The target is an alpha/beta hydrolase from Chloroflexus sp., possibly a single domain of it.

Target sequence: MTLERISVQPQRPRSAPPVLLVHGAWHGAWCWAERALPDLAARGLAAHAISLRGHGASPPAGPLTTICDYVRDVREAVAALPQPPVLVGHSAGGYVAQLLMTGRCGPPPALAGVVLLCSSPVSSPAYFLRR

Starting minibinder sequence: MTQAELDRFEAEARATLAFLDWGEAEFERLAEGGMVARRKVGGRRQPIIFVPPPPEFSEPGPLTAAQLDQRSRMVRTLSEVLAQ

Computed backbone of the complex, before any changes:
């Protein structure tokens, strides 16, 4: 499955990993465009934001979609980058990132690091249940 | 942030590390109020960075000023950690 991806390249790149950003509930890749994407690029970091299925311009989530389908999509987005990224997850997107790291939904990919914003293993799973 | 809010933020970060089975990780406090934990994963040290929440949680619709400020703090924090 091919997800929407918004990418910004730095004019003066650092020797540093790329950044992959995953939105939370009700959002899409667009939620990073006003601040995070341009700010990362201004600091020399290649930055990429994806929309999970059923969000933004990404394909719809079918009725049989499971949480591991979201995890697999993020794993594929990580693998599409030229080197292991820093994975940034907000809220529900952060929960997907945590599951990715646990290996519950298949082998975890190599990552340079993880950033969690407003993510909790207790409250964030509920978004996927209410879908 | 109040001390009660900081305690809750740290407790949630520790719950995340327990969920990930990271055991007792060392937290380092960061200039923007965030925290970083590090553990060796696959022969590499992998940081997990926790960014403090804005005063209110996300709702449907455009980002609020507080949410945009959190994104700015996240970017500065990440840039600082990568420079180490």
């Amino acid at each position: 499955m091919t997800l929407e991806r918004i990418s910004v390249q730095p004019q003066r790149p650092r020797s540093a990993p790329p950044v992959l950003l995953v939105h939370g509930a009700w959002h899409g890749a667009w939620c990073w465009a006003e601040r995070a994407l341009p700010d990362l690029a201004a600091r020399g970091l290649a930055a990429h934001a994806i929309s999970l299925r059923g969000h933004g311009a990404s394909p719809p989530a079918g009725p049989l979609t499971t949480i591991c389908d979201y995890v697999r999509d993020v794993r594929e987005a990580v693998a599409a980058l030229p080197q292991p990224p820093v994975l940034v997850g907000h809220s529900a997107g952060g929960y997907v990132a945590q599951l990715l790291m646990t290996g519950r939904c298949g082998p975890p990919p190599a990552l340079a690091g993880v950033v969690l914003l407003c993510s909790s293993p207790v409250s964030s799973p509920a978004y996927f249940l209410r879908r | 942030m109040t001390q009660a809010e900081l305690d809750r933020f740290e407790a949630e970060a520790r719950a995340t590390l327990a969920f990930l089975d990271w055991g007792e990780a060392e937290f380092e406090r960061l200039a923007e109020g965030g925290m970083v934990a590090r553990r060796k994963v696959g022969g590499r040290r992998q940081p997990i960075i926790f960014v403090p929440p804005p005063p209110e949680f996300s709702e449907p619709g455009p980002l609020t000023a507080a949410q945009l400020d959190q994104r700015s703090r996240m970017v500065r924090t990440l840039s600082e950690v990568l420079a180490q």

All structures and changes in binding described here are computational predictions, not experimental observations.

## Mutant 1: positions 68 and 76

With p.Leu68Trp + p.Arg76Gln, the modelled interaction is weaker than for the starting design, which remains the reference. In the binder's second helix, Leu68 lies against target Glu34 and Arg35 and makes a backbone hydrogen bond to Arg35. Tryptophan keeps only the packing against Arg35, while position 76 grazes target Arg43 as either residue. The bulky indole may fit poorly, though the substitutions are not tested apart.

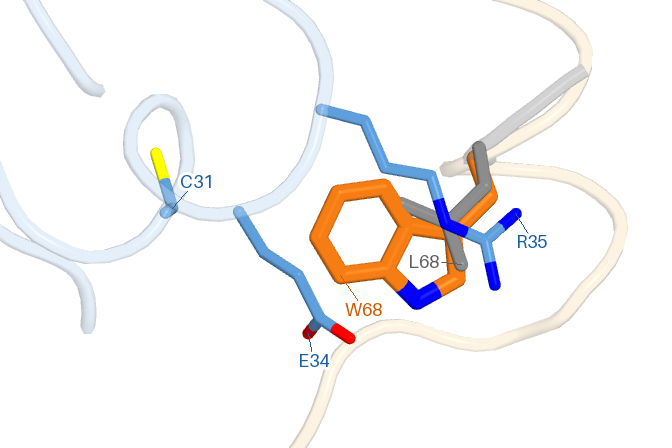
Binder p.Leu68Trp beside target Cys31, Glu34 and Arg35, with the old side chain in gray, the new one in orange and target residues in blue. Here and below, any dashes link polar atoms that lie close in one sampled model; the discussion ignores those that don't recur across predictions.

## Mutant 2: position 71

The substitution p.Arg71Gln leaves the modelled interaction about as strong and is not retained. Arg71, in the second helix, rests against target Trp32, Arg35, His90 and Leu117. Glutamine gives up His90 and Leu117 but adds packing against Ala36 and hydrogen bonds to the backbone of target Cys31 and Ala36. These exchanges may offset each other, and a positive charge appears unnecessary here.

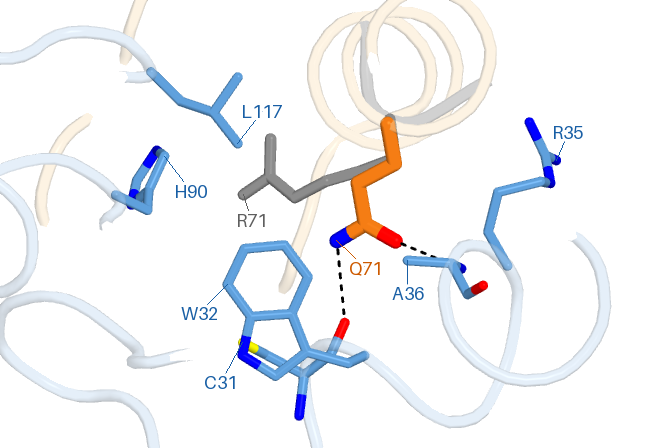
Binder p.Arg71Gln among target Cys31, Trp32, Arg35, Ala36, His90 and Leu117.

## Mutant 3: position 72

Introducing p.Ser72Glu weakens the modelled interaction. Ser72 of the second helix hydrogen-bonds to target Arg35. Glutamate could in principle form a salt bridge with that arginine, yet it finds no lasting partner. Its greater length, or repulsion from nearby target Asp39, may be responsible.

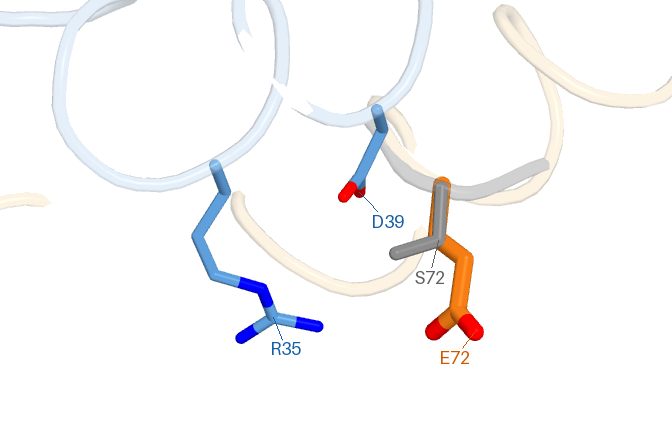
Binder p.Ser72Glu near target Arg35 and Asp39.

## Mutant 4: position 59

The modelled interaction also gets weaker with p.Glu59Pro. This binder loop position only brushes target Trp26 and His27 before and after, so the contacts do not explain the loss. Proline removes a charge and restricts the backbone, either of which could matter.

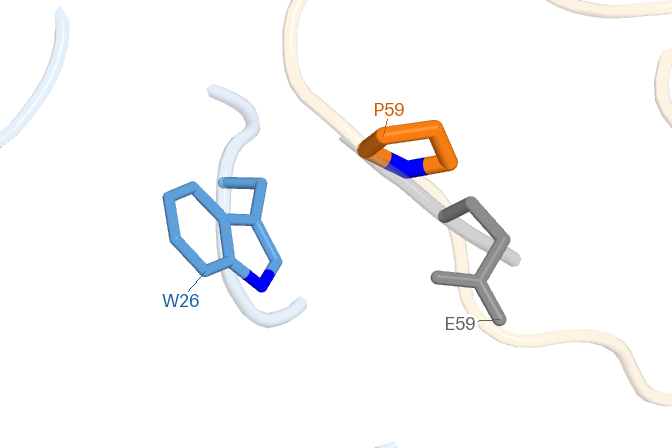
Binder p.Glu59Pro near target Trp26.

## Mutant 5: positions 50 and 71

Combining p.Phe50Ile + p.Arg71Phe gives a weaker modelled interaction. Phe50, on the binder's third strand, covers target Leu116, which the smaller isoleucine scarcely reaches. Phe71 keeps arginine's contacts with target Trp32, His90 and Leu117 but loses Arg35, and it cannot offer the side-chain hydrogen bonds that glutamine makes. Either substitution could account for the result.

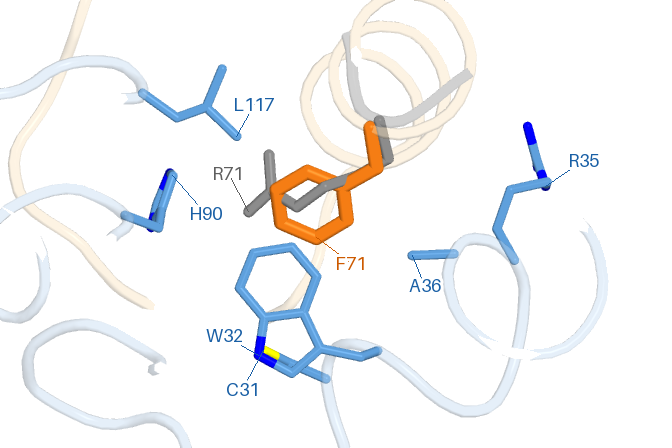
Binder p.Arg71Phe among target Cys31, Trp32, Arg35, Ala36, His90 and Leu117.

## Mutant 6: positions 71 and 76

With p.Arg71Ala + p.Arg76Leu, the modelled interaction becomes much weaker. Alanine retains only target Leu117 from arginine's contacts. Leu76 settles against target Arg43 and Leu45, but the binder shifts and its Ser72 loses the hydrogen bond to target Arg35. Emptying the space at position 71 is a plausible cause, although position 76 may contribute.

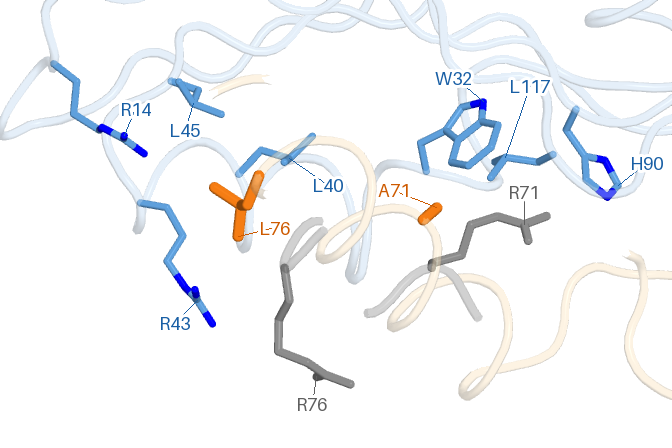
Binder p.Arg71Ala + p.Arg76Leu with target Arg14, Trp32, Leu40, Arg43, Leu45, His90 and Leu117.

## Mutant 7: positions 58 and 68

The pair p.Ser58Phe + p.Leu68Glu sharply weakens the modelled interaction, and no reliable bound arrangement emerges. In the reference, binder loop residue Ser58 sits at the fringe of target Trp26, His27 and His90. Phenylalanine might crowd that space, and Glu68 might be repelled by target Glu34, but there are no dependable new contacts to check either idea against.

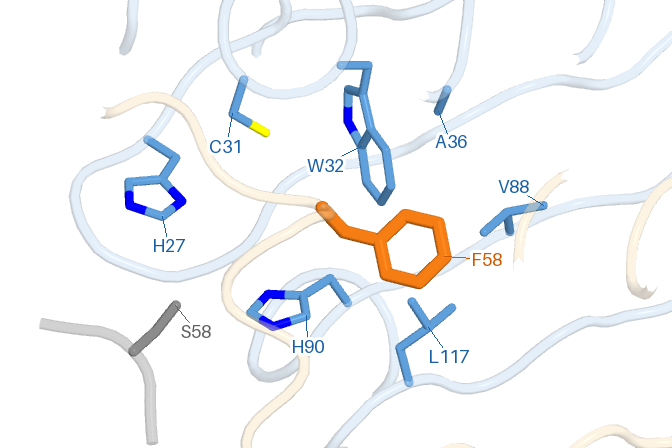
Binder p.Ser58Phe, with the mutant superimposed on the reference arrangement, near target His27, Cys31, Trp32, Ala36, Val88, His90 and Leu117.

## Mutant 8: position 19

A weaker modelled interaction follows p.Phe19Leu. From the binder's first helix, Phe19 spans target Tyr95, Gln98, Leu99, Thr102 and Pro121, whereas leucine reaches only Pro121. Hydrophobicity alone seems insufficient, and this patch probably needs the breadth of an aromatic ring.

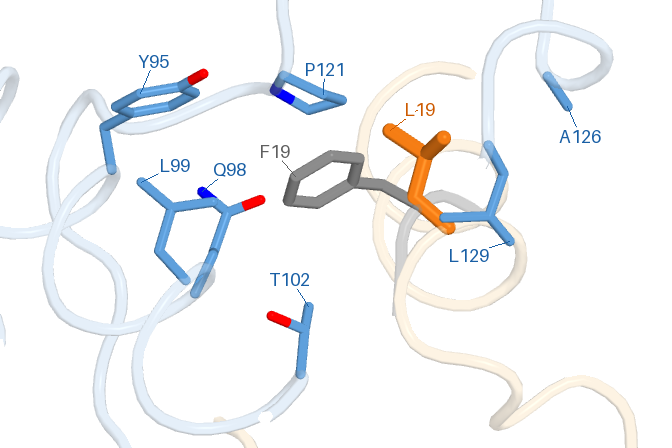
Binder p.Phe19Leu with target Tyr95, Gln98, Leu99, Thr102, Pro121, Ala126 and Leu129.

## Mutant 9: positions 46 and 59

Together, p.Gln46Asn + p.Glu59Asp weaken the modelled interaction. Each shortens a side chain by a methylene group. On the binder's third strand, Asn46 trades glutamine's glancing contacts for closer packing against target Ala112. Asp59 loses even the light touch on target Trp26 and His27, and binder Arg71 leaves target Leu117. Reach may matter, but neither substitution can be singled out.

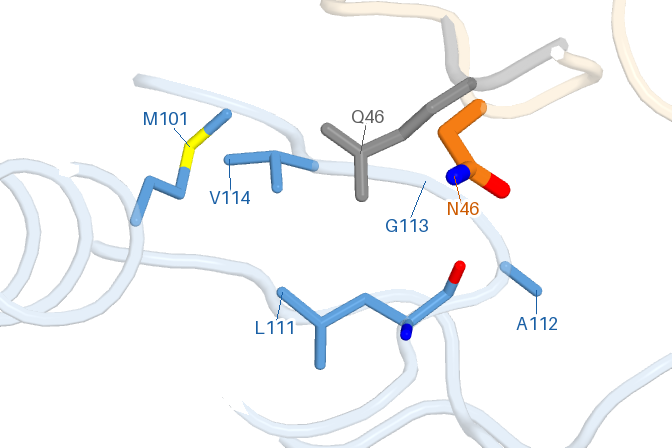
Binder p.Gln46Asn near target Met101, Leu111, Ala112, Gly113 and Val114.

## Mutant 10: position 57

The modelled interaction gets stronger with p.Phe57Glu, and this mutant becomes the reference. Neither residue at this binder loop position holds a persistent contact with the target, and binder Ile48 actually loses its packing against target Leu116. The contacts do not explain the gain, which may arise indirectly through the loop's conformation.

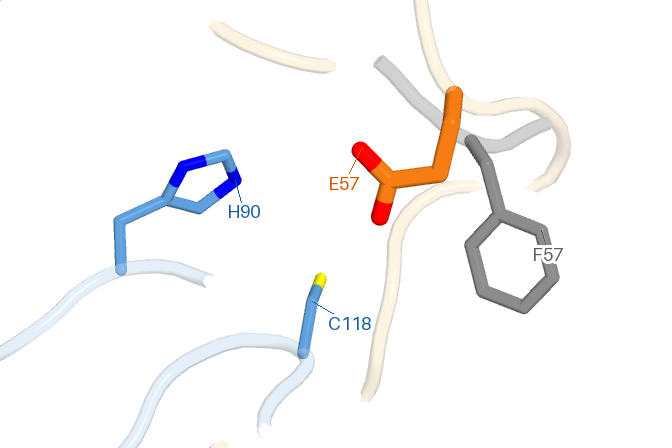
Binder p.Phe57Glu near target His90 and Cys118.

## Mutant 11: positions 49 and 68

Against the new reference, p.Ile49Leu + p.Leu68Asn makes the modelled interaction far weaker. On the binder's third strand, Leu49 preserves the backbone hydrogen bonds to target Val114 and Leu116 and the packing against Val115. Asn68 loses target Glu34 and the backbone hydrogen bond to Arg35, while binder Arg71 also leaves Arg35. This points toward position 68, though leucine's lower preference for strands could also count.

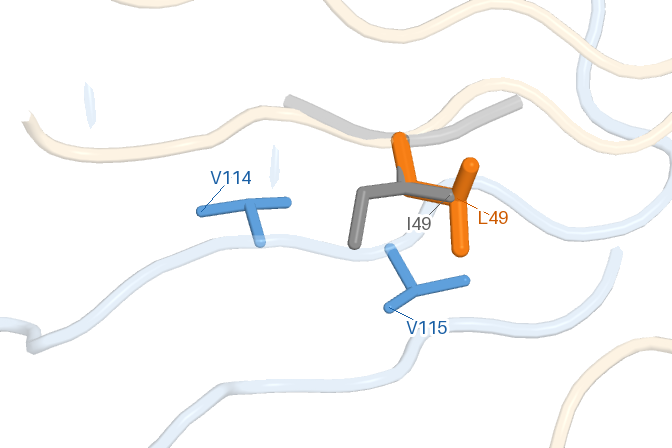
Binder p.Ile49Leu beside target Val114 and Val115.

## Mutant 12: positions 47 and 60

With p.Pro47Phe + p.Pro60Arg, the modelled interaction strengthens, and both substitutions join Glu57 in the reference. On the binder's third strand, Phe47 keeps proline's contact with target Gly113 and backbone hydrogen bond to Val114, and also reaches Val86. Loop residue Arg60 lies against target Trp26, as proline did. Elsewhere, binder Trp22 meets target Met101, and binder Ser72 gains a hydrogen bond to target Asp39. Added hydrophobic coverage and release from proline's backbone constraints are plausible reasons, but the credit cannot be divided.

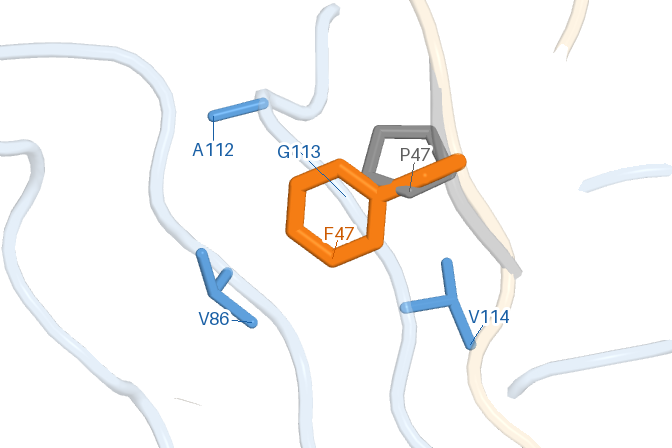
Binder p.Pro47Phe with target Val86, Ala112, Gly113 and Val114.

## Mutant 13: position 47

Little changes in the strength of the modelled interaction with p.Phe47Tyr, so the reference keeps Phe47. Tyrosine preserves the contact with target Gly113 and the backbone hydrogen bond to Val114, but leans on Ala112 in place of Val86. Either ring appears acceptable, which suggests that the Val86 contact is not essential.

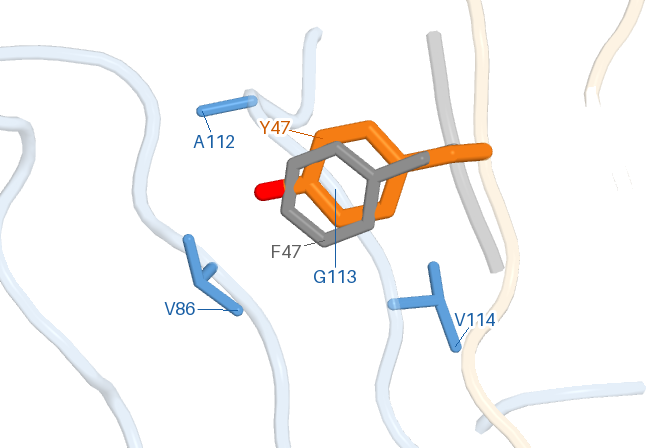
Binder p.Phe47Tyr with target Val86, Ala112, Gly113 and Val114.

## Mutant 14: positions 59 and 70

The modelled interaction weakens under p.Glu59Phe + p.Gln70Trp. In the current reference, binder Glu59 makes a backbone hydrogen bond to target His27 and both hydrogen-bonds to and rests against Tyr127. Phenylalanine replaces all this with packing against target Trp26. In the second helix, Trp70 extends glutamine's contact with target Leu117 to His90 and Cys118, but binder Leu68 and Arg71 loosen their hold on target Arg35. The extra aromatic surface apparently fails to make up for these losses.

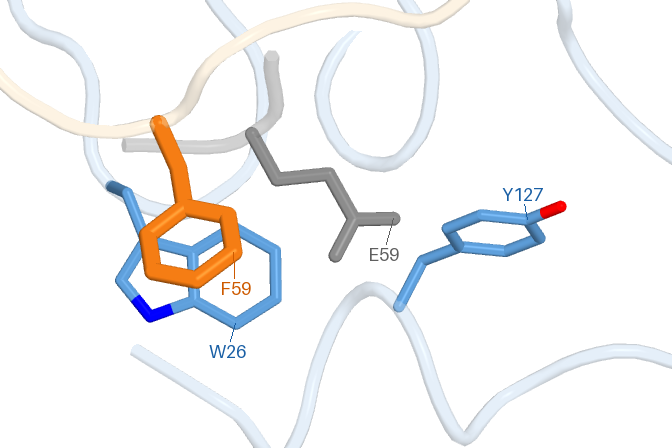
Binder p.Glu59Phe with target Trp26 and Tyr127.

## Mutant 15: position 63

After p.Leu63Ile, the modelled interaction is essentially unchanged, and the reference stands. Both isomers sit against target Cys31 from the binder's loop. Despite some lost contacts elsewhere, the position seems to tolerate either branching pattern.

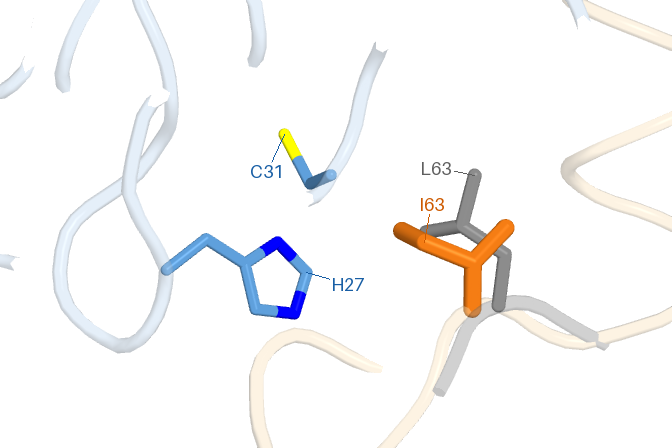
Binder p.Leu63Ile near target His27 and Cys31.

## Mutant 16: position 57

The substitution p.Glu57Trp neither clearly strengthens nor weakens the modelled interaction and is not carried forward. Binder Glu57 only skims target His90 and Cys118, whereas tryptophan lies against both and Ser91 as well. Added contact thus need not improve predicted binding. Since tryptophan performs about as well as glutamate, the earlier gain is hard to attribute simply to adding a charge or removing an aromatic ring.

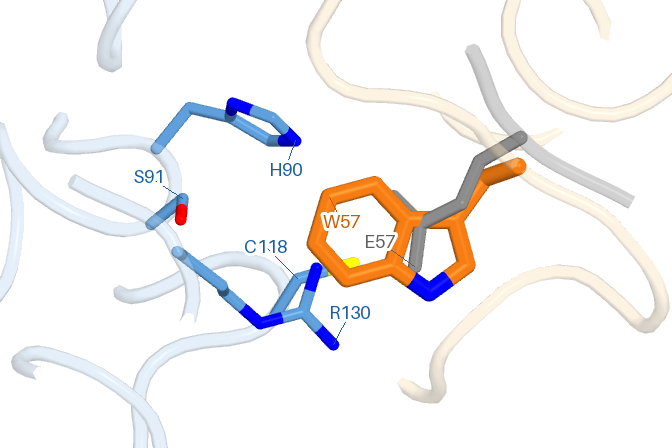
Binder p.Glu57Trp with target His90, Ser91, Cys118 and Arg130.

## What the predictions favor

The best design overall is mutant 12, which carries p.Pro47Phe + p.Phe57Glu + p.Pro60Arg. Its modelled interaction is much stronger than that of the starting design.

Final sequence: MTQAELDRFEAEARATLAFLDWGEAEFERLAEGGMVARRKVGGRRQFIIFVPPPPEESERGPLTAAQLDQRSRMVRTLSEVLAQ

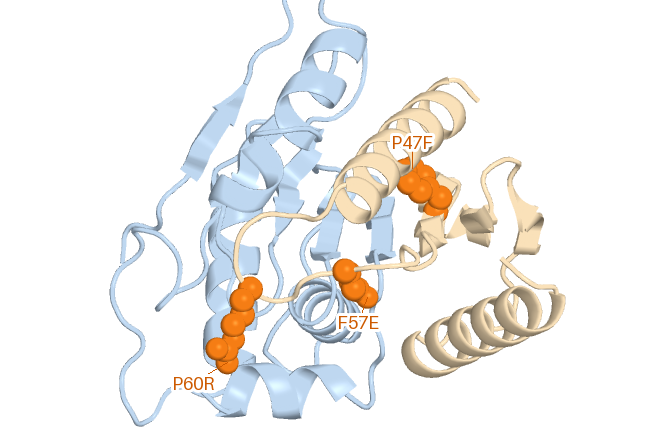
The whole final complex, with the target in pale blue, the binder in pale orange and side chains that differ from the start as orange spheres.

The predictions favor a binder strand that pairs with the target backbone at Val114 and Leu116, using binder residues 47, 49 and 51. Phenylalanine or tyrosine suits position 47, and Ile49 and Phe50 are best kept, although each was replaced only alongside another substitution. In the first helix, binder Phe19 supplies a broad ring near target Gln98, Thr102 and Pro121 that leucine does not match.

The binder's second helix gathers around target Arg35, with Leu68 for packing, Asp69 for a salt bridge and a small hydrogen-bonding Ser72. Position 71 favors a long polar side chain, either arginine or glutamine. Binder Met74, Val75, Leu78 and Leu82 continue along a largely hydrophobic target surface, though they remain untested. In the binder's loop, the predictions favor Glu59, glutamate or tryptophan at 57, Arg60 as tested with Phe47, and leucine or isoleucine at 63.

The clearest substitutions to avoid are leucine at binder position 19, proline at 59 and glutamate at 72. Paired substitutions also argue for caution with alanine or phenylalanine at 71 and with replacing Leu68, since every mutant altered at 68 has a weaker modelled interaction.